Changing a minibinder against a DUF2000 domain-containing protein

Target, a DUF2000 domain-containing protein from Hyphomicrobiales: MSEKAVILVDREIPLGFLANAVAVVSFSLGQAVDRICGGEVNDADGNLYRGVIHVPLPVLAATAPRMSQIREKIRSKGFLEVVAVDFTAQAQRPQTYEAYSEVMAGTLAGDIVHRTLALYGPRNLIDKLTGNLPLLR

Starting minibinder, 93 residues: SLEEADDIAFELFKTPEVDENSEYYREVLELLQDPEKKKIVLAWAYGRVEHFLMEDIEDARKQFSGAYRLLIKAGVDEEARRFREDMRRLYGI

Predicted structure:
Amino acid sequence: MSEKAVILVDREIPLGFLANAVAVVSFSLGQAVDRICGGEVNDADGNLYRGVIHVPLPVLAATAPRMSQIREKIRSKGFLEVVAVDFTAQAQRPQTYEAYSEVMAGTLAGDIVHRTLALYGPRNLIDKLTGNLPLLR
Amino acid sequence: SLEEADDIAFELFKTPEVDENSEYYREVLELLQDPEKKKIVLAWAYGRVEHFLMEDIEDARKQFSGAYRLLIKAGVDEEARRFREDMRRLYGI
């Protein structure tokens, strides 16, 4: 595959919240990346199932500072081909998207605390950014 | 610098085969002599094998074999032993 997808997670967050945080960025990644899902499939009885992501989506462990460092590298190096979806600690408490937007607008980049980060882009760039991160275990 | 060490490790480990004739191979042998840079190289060795496992087990086996030989050649025997044991225990390779 010439493109690669990964999800980075802070292993220190509680399991239920971790599952939600992974789901949130995966959902947004699916919206942001054209044709990342395959077509419908059927079972042996002919029942239809919606397509799922058609590329591997490994979940890697990364600290919050490391996720922020990766995001800054993407910005500073101008990796425009890399789609990034961030889920931040700043998103945890707001009850509405508008409130979340206001909290984010009031937070300097250096004060952002990542919980998960989804990335999609050219394999060489994703590998350079994340290739030394372990699978979540 | 630690950033340079990270870049050098990436260049050596980015393909499934660890090229023993690469200038990066000799550079990584030197990095493995430094305690902090050794940690960087080890993180790449583990990460690349694990990432290839998600794509192609034969690529993962090639990377594991090459990285293991590199660690042995660098003389970091305890780290090489642990790497081999971890890969066997976690992934059966």

The site on the target combined a helix bearing the charged Arg123, Asp127 and Lys128 with the following loop, from Gly131 to Arg137, which offered backbone groups for hydrogen bonding. Nearby lay the target's strand residues Lys4 and Leu60 and loop residues Pro56 and Pro58. The binder met this surface mainly through helix 3, with further contacts from helices 1 and 5.

All structures and effects described here were computed predictions and have not been verified by experiment. Each round was compared with the reference, the best design up to that point. Below, residues belong to the binder unless assigned to the target.

Round 1 assessed Glu55Ser, and the predicted verdict was detrimental. Glu55, on helix 3, had formed a salt bridge with target Arg123, whereas serine made no lasting contact. Being short and uncharged, it probably could neither reach nor complement the arginine. The starting design remained the reference.

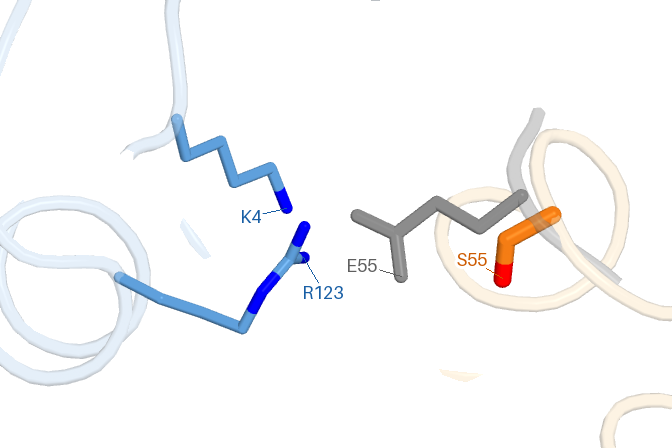
Glu55Ser is shown with the old side chain in gray, the new one in orange, and target Lys4 and Arg123 in blue. Each close-up shows one of several predicted models, with close polar atoms joined by dashes; some don't hold up in repeat predictions, and the text doesn't count them.

In round 2, the Ala43Arg/Tyr91His changes were neutral with respect to predicted affinity. Position 43, on helix 3, only grazed target Asn132 with either side chain. On helix 5, Tyr91 had brushed target Leu135 and Arg137, and histidine brushed only the latter. Such marginal contacts apparently left little to lose, and the pair was not kept.

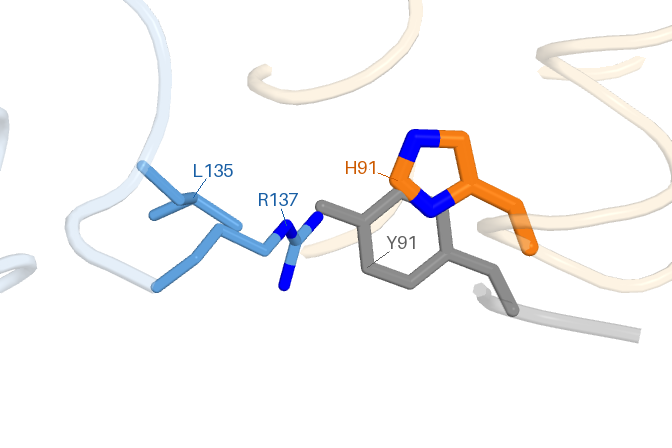
Tyr91His is shown with target Leu135 and Arg137.

The short version for Trp44Ser, in round 3, was that binding would likely be much worse. Trp44, on helix 3, had rested against target Lys128, Gly131 and Asn132; with serine, the binder could not be placed reliably. A broad indole ring can cover the backbone exposed at a glycine and the hydrocarbon stem of a lysine, and serine presumably left that surface bare.

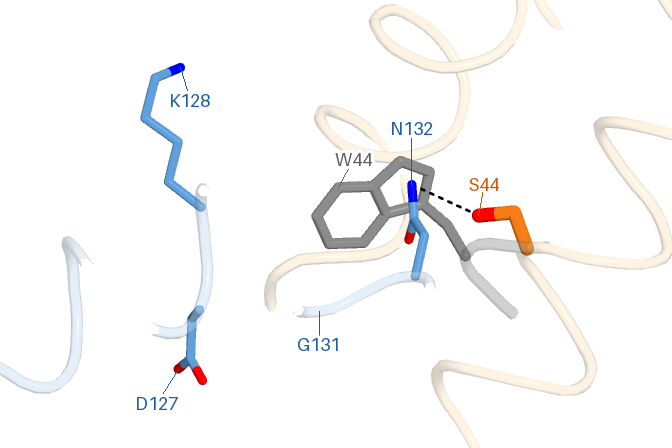
Trp44Ser is shown with target Asp127, Lys128, Gly131 and Asn132.

For Ala43Gln/Arg48Asp in round 4, the computed binding verdict was strongly unfavorable, and no dependable complex emerged. Arg48, on helix 3, had packed against target Asp127 and Gly131, forming a salt bridge with the first and a backbone hydrogen bond with the second, despite the nearby positive charge of target Lys4. Aspartate could have turned that salt bridge into repulsion, although Gln43 may also have contributed.

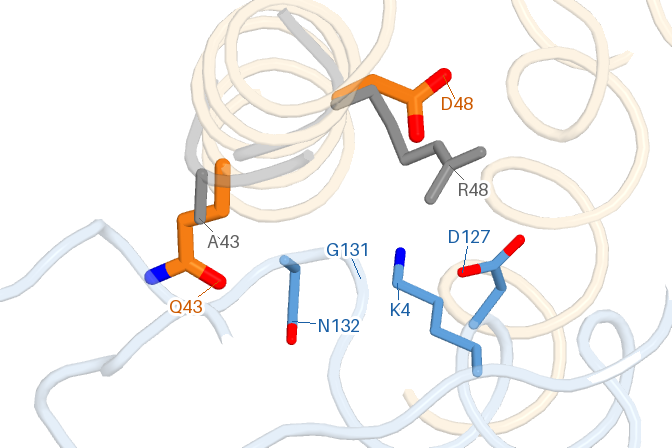
Ala43Gln/Arg48Asp is shown with target Lys4, Asp127, Gly131 and Asn132.

The takeaway for Ala43Tyr/Arg48Thr in round 5 was that modelled binding deteriorated sharply, again leaving the binder's placement uncertain. Threonine is uncharged, so this loss required no charge reversal. Removing arginine's reach to target Asp127 may have sufficed, but the bulky tyrosine at position 43 could not be excluded as a cause.

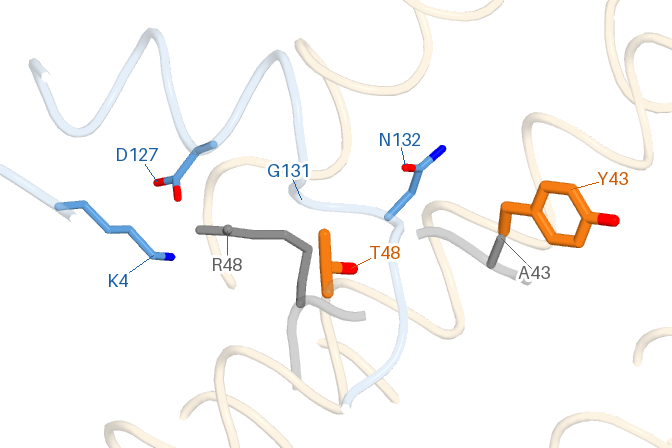
Ala43Tyr/Arg48Thr is shown with target Lys4, Asp127, Gly131 and Asn132.

Round 6 indicated that Met54Glu, if tested, should come out level with the reference. Met54, on helix 3, had lain against target Pro58 and Leu135. Glutamate kept the leucine contact, perhaps through its methylene groups, which suggested that the proline contact was dispensable. Methionine was retained.

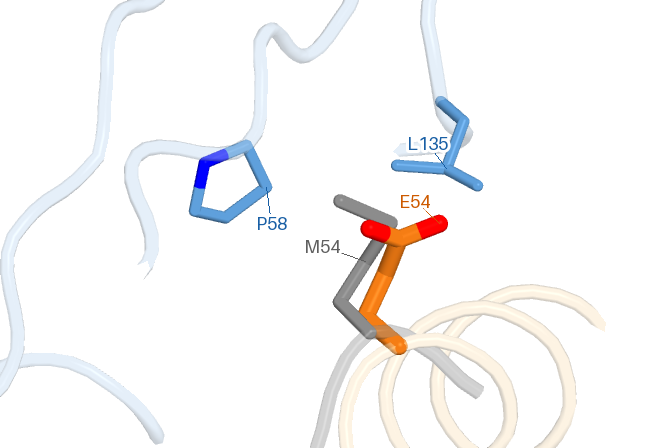
Met54Glu is shown with target Pro58 and Leu135.

Round 7 assessed Lys37Gly, and the predicted verdict was beneficial. Neither residue at this helix 3 position made a persistent contact with the target, so the contacts did not explain the gain. The change was carried forward in the new reference.

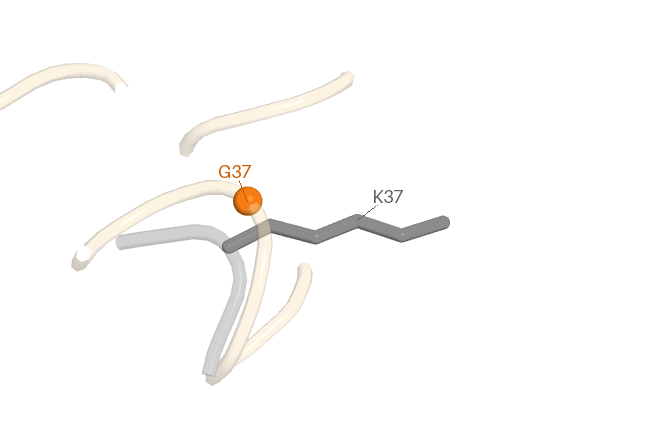
Lys37Gly is shown with no target residue close enough to be drawn.

In round 8, the Trp44Glu/Leu90Tyr changes greatly reduced predicted affinity and gave no trustworthy bound arrangement. Leu90, on helix 5, had packed against target Arg137, and tyrosine may have disturbed that fit. Losing the tryptophan had been enough in round 3, however, making it the likelier cause. Any attraction between glutamate and target Lys128 evidently did not compensate.

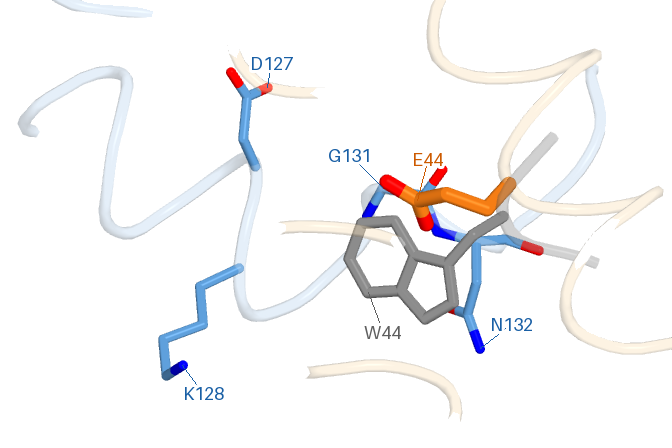
Trp44Glu is shown with target Asp127, Lys128, Gly131 and Asn132.

In short, Glu27Ala in round 9 meant likely worse binding. Position 27, on helix 2, had no stable target contact before or after. Elsewhere, Tyr91 gained packing against target Leu135, while Glu55 lost a salt bridge that it made to target Lys4 in the reference. That exchange may have been costly, although its link to position 27 was unclear.

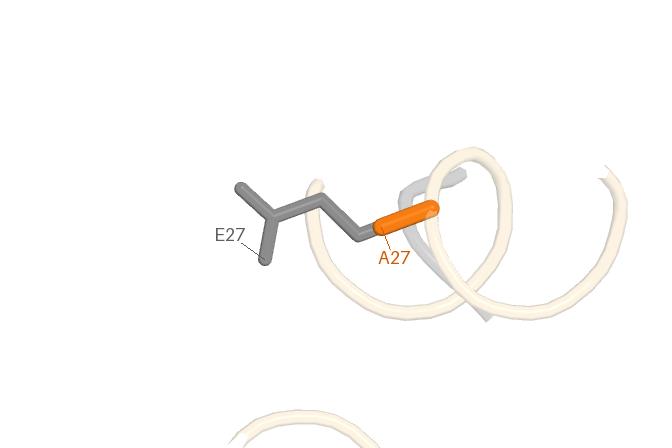
Glu27Ala is shown with no target residue near enough to appear.

For His51Trp in round 10, the predicted binding verdict was strongly unfavorable. His51, on helix 3, had nestled against target Leu60 and Gly131 while hydrogen bonding to target Lys4 and the backbone of target Leu133. The variant could not be positioned with confidence. Tryptophan was probably too large for this space and unable to reproduce both bonds.

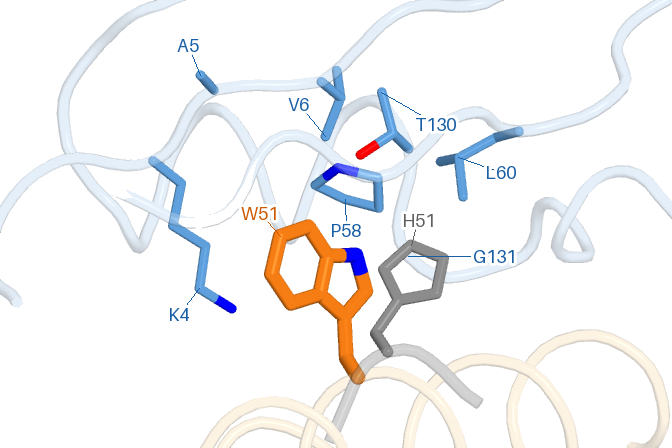
His51Trp is shown with target Lys4, Ala5, Val6, Pro58, Leu60, Thr130 and Gly131.

The lesson of Ala43Phe/Arg48Lys in round 11 was that computed binding fell steeply, with no reliable complex. Lysine preserved the positive charge but lacked the flat guanidinium group that lets arginine pair closely with a carboxylate such as target Asp127. Shape therefore seemed to matter as well as charge, though Phe43 could also have been responsible.

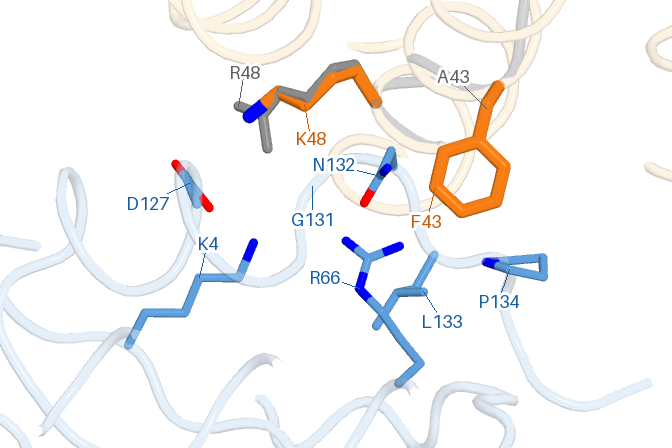
Ala43Phe/Arg48Lys is overlaid on the earlier design's pose, with target residues including Lys4, Asp127, Gly131 and Asn132.

Round 12 indicated that His51Gln/Asp59Ala, if tested, should come out ahead of the reference. Gln51 preserved the packing against target Leu60 and the hydrogen bonds to target Lys4 and Leu133. It gave up packing against target Gly131 but added a bond to the backbone of target Thr130. A flexible amide, able to accept through its oxygen and donate through its nitrogen, plausibly suited these partners. Position 59, on helix 4, made no lasting target contact in either form, but its share of the gain could not be separated. Both changes joined Lys37Gly in the reference.

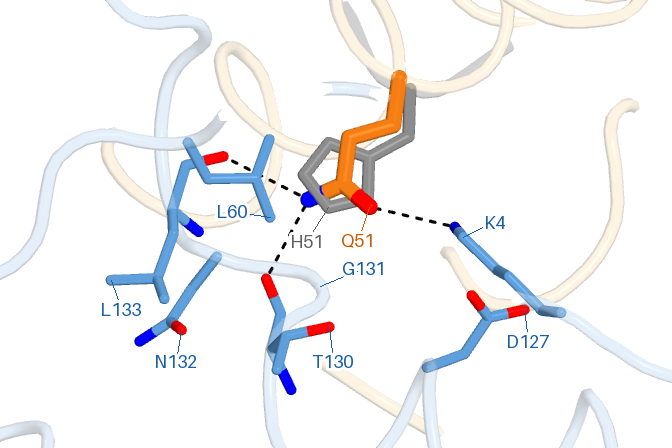
His51Gln is shown with target residues including Lys4, Leu60, Thr130, Gly131 and Leu133.

Round 13 assessed Ala43Gln/Trp44Asn, and the predicted verdict was severely detrimental. No convincing bound position was found. Ala43 had only skimmed target Asn132, so the more probable cause was that a small, polar asparagine could not replace the indole across target Lys128, Gly131 and Asn132.

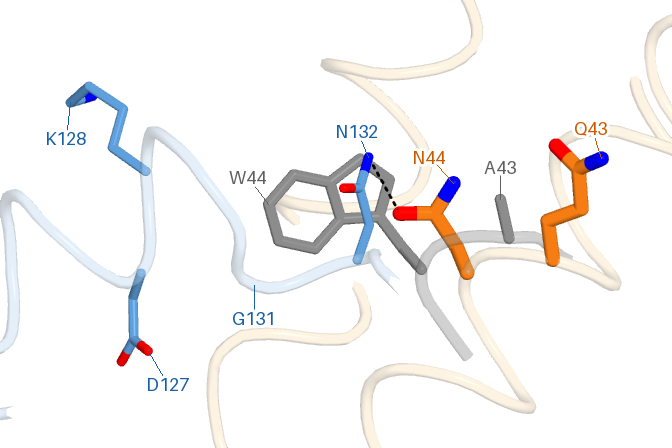
Ala43Gln/Trp44Asn is shown with target Asp127, Lys128, Gly131 and Asn132.

In round 14, the Gln51Leu change greatly reduced expected affinity and left the binding mode unresolved. Leucine is close to glutamine in size, but its side chain cannot hydrogen bond to target Lys4 or the backbone of target Thr130 and Leu133. This single change suggested that the position needed polar groups, even beside the hydrophobic target Leu60.

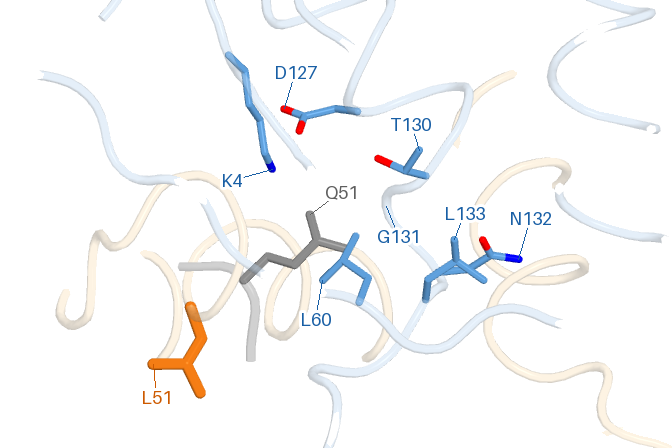
Gln51Leu is overlaid on the earlier design's pose, with target residues including Lys4, Leu60, Thr130 and Leu133.

Put briefly, Asp7Ile/Trp44Phe in round 15 meant likely far worse binding, with no dependable placement. Asp7, on helix 1, had formed a salt bridge with target Lys128 at the start but only grazed it in the current reference. Phenylalanine kept an aromatic ring at position 44, yet perhaps covered too little surface. An effect of Ile7 remained possible.

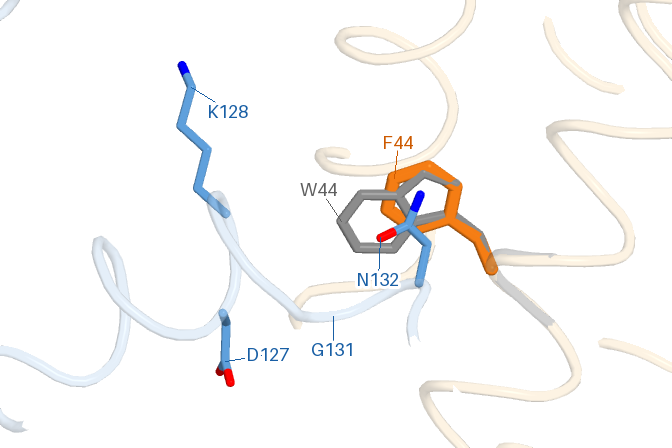
Trp44Phe is overlaid on the earlier design's pose, with target Asp127, Lys128, Gly131 and Asn132.

For Asp6Glu/Leu90Ala in round 16, the modelled binding verdict was neutral. On helix 1, the longer glutamate turned a glancing contact with target Asn132 into a hydrogen bond, while alanine surrendered most of Leu90's packing against target Arg137. The effects may have cancelled, or both may have been small. Neither change was adopted.

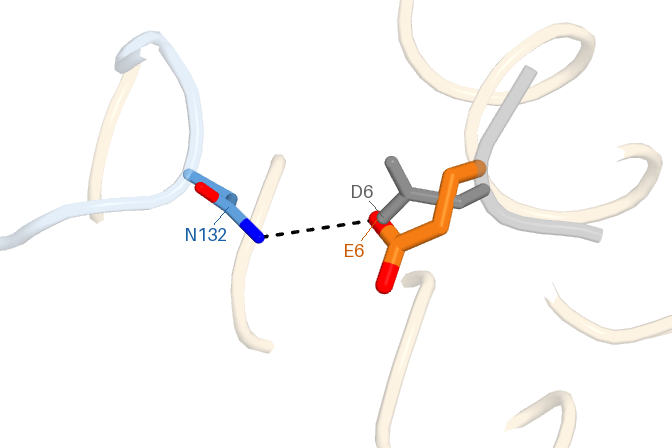
Asp6Glu is shown with target Asn132.

The takeaway for Glu27Ala, repeated in round 17, was that predicted binding held steady. Again, neither side chain engaged the target. The same change had been harmful before His51Gln/Asp59Ala was introduced, and the contacts did not settle why the results differed. Glu27 stayed.

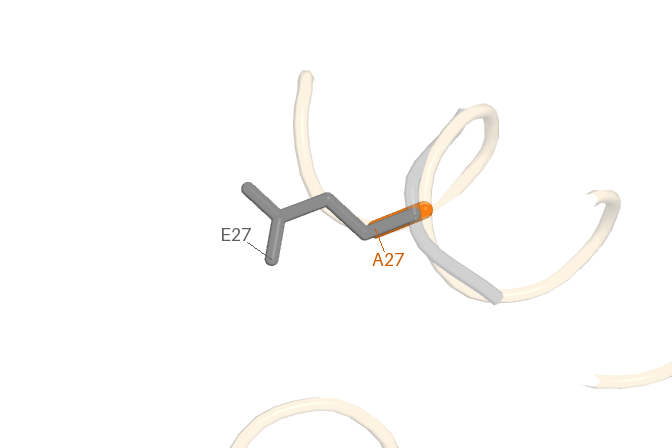
Glu27Ala is shown again, with no target residue close enough to be drawn.

Round 18 indicated that Gln51Ser/Met54Phe, if tested, should come out far behind the reference. Serine kept the hydrogen bond to target Lys4 but lost the contact with target Leu60 and the backbone bonds to target Thr130 and Leu133. Phe54 reached target Pro56 in addition to Pro58 and Leu135, while Glu50 lost its packing against target Pro134. Serine was probably too short to span its partners, although the larger ring may also have shifted the fit.

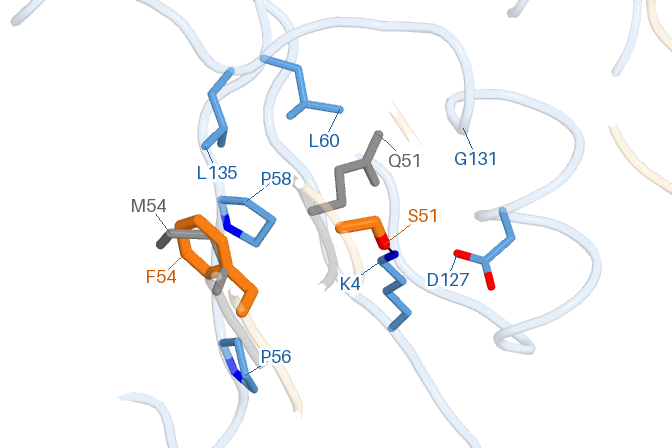
Gln51Ser/Met54Phe is shown with target Lys4, Pro56, Pro58, Leu60, Asp127, Gly131 and Leu135.

The best design overall was Lys37Gly/His51Gln/Asp59Ala, from round 12. It was predicted to bind far better than the starting design, and its interface was modelled with confidence.

Final sequence: SLEEADDIAFELFKTPEVDENSEYYREVLELLQDPEGKKIVLAWAYGRVEQFLMEDIEAARKQFSGAYRLLIKAGVDEEARRFREDMRRLYGI

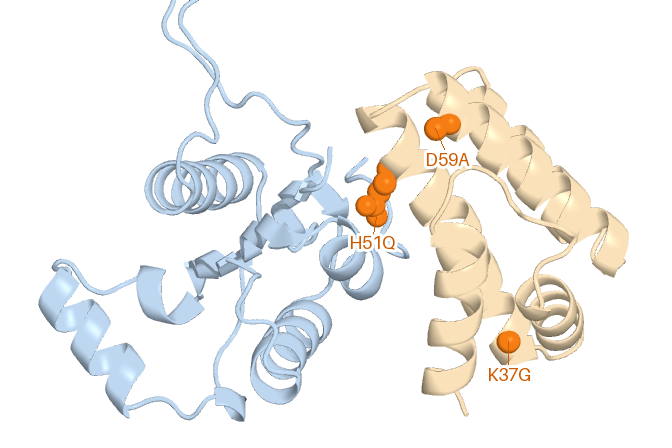
The final complex is shown with the target in pale blue, the binder in pale orange, and side chains that differ from the start as orange spheres.

Taken together, the predictions favored an interface carried by helix 3. The clearest preferences were for tryptophan at position 44, lying across target Lys128, Gly131 and Asn132, and for a medium-sized hydrogen-bonding residue at position 51, where the best design used glutamine to link target Lys4 with the backbone of target Thr130 and Leu133. They also favored glutamate at position 55, paired with target Lys4 and Arg123, and arginine at position 48, facing target Asp127, although that arginine was never changed alone. Phe10 lay against target Asp127 and Lys128, and Glu50 bonded to target Arg137 and the backbone of target Leu135, but neither was varied.

The predictions allowed more freedom at the edges, where Met54Glu and paired changes at positions 43 and 91 or 6 and 90 made little difference, and they favored glycine at position 37 for no evident reason. They argued against shrinking Trp44, replacing Arg48 even with lysine, trading Glu55 for a short neutral residue, or making position 51 bulky, nonpolar or very short.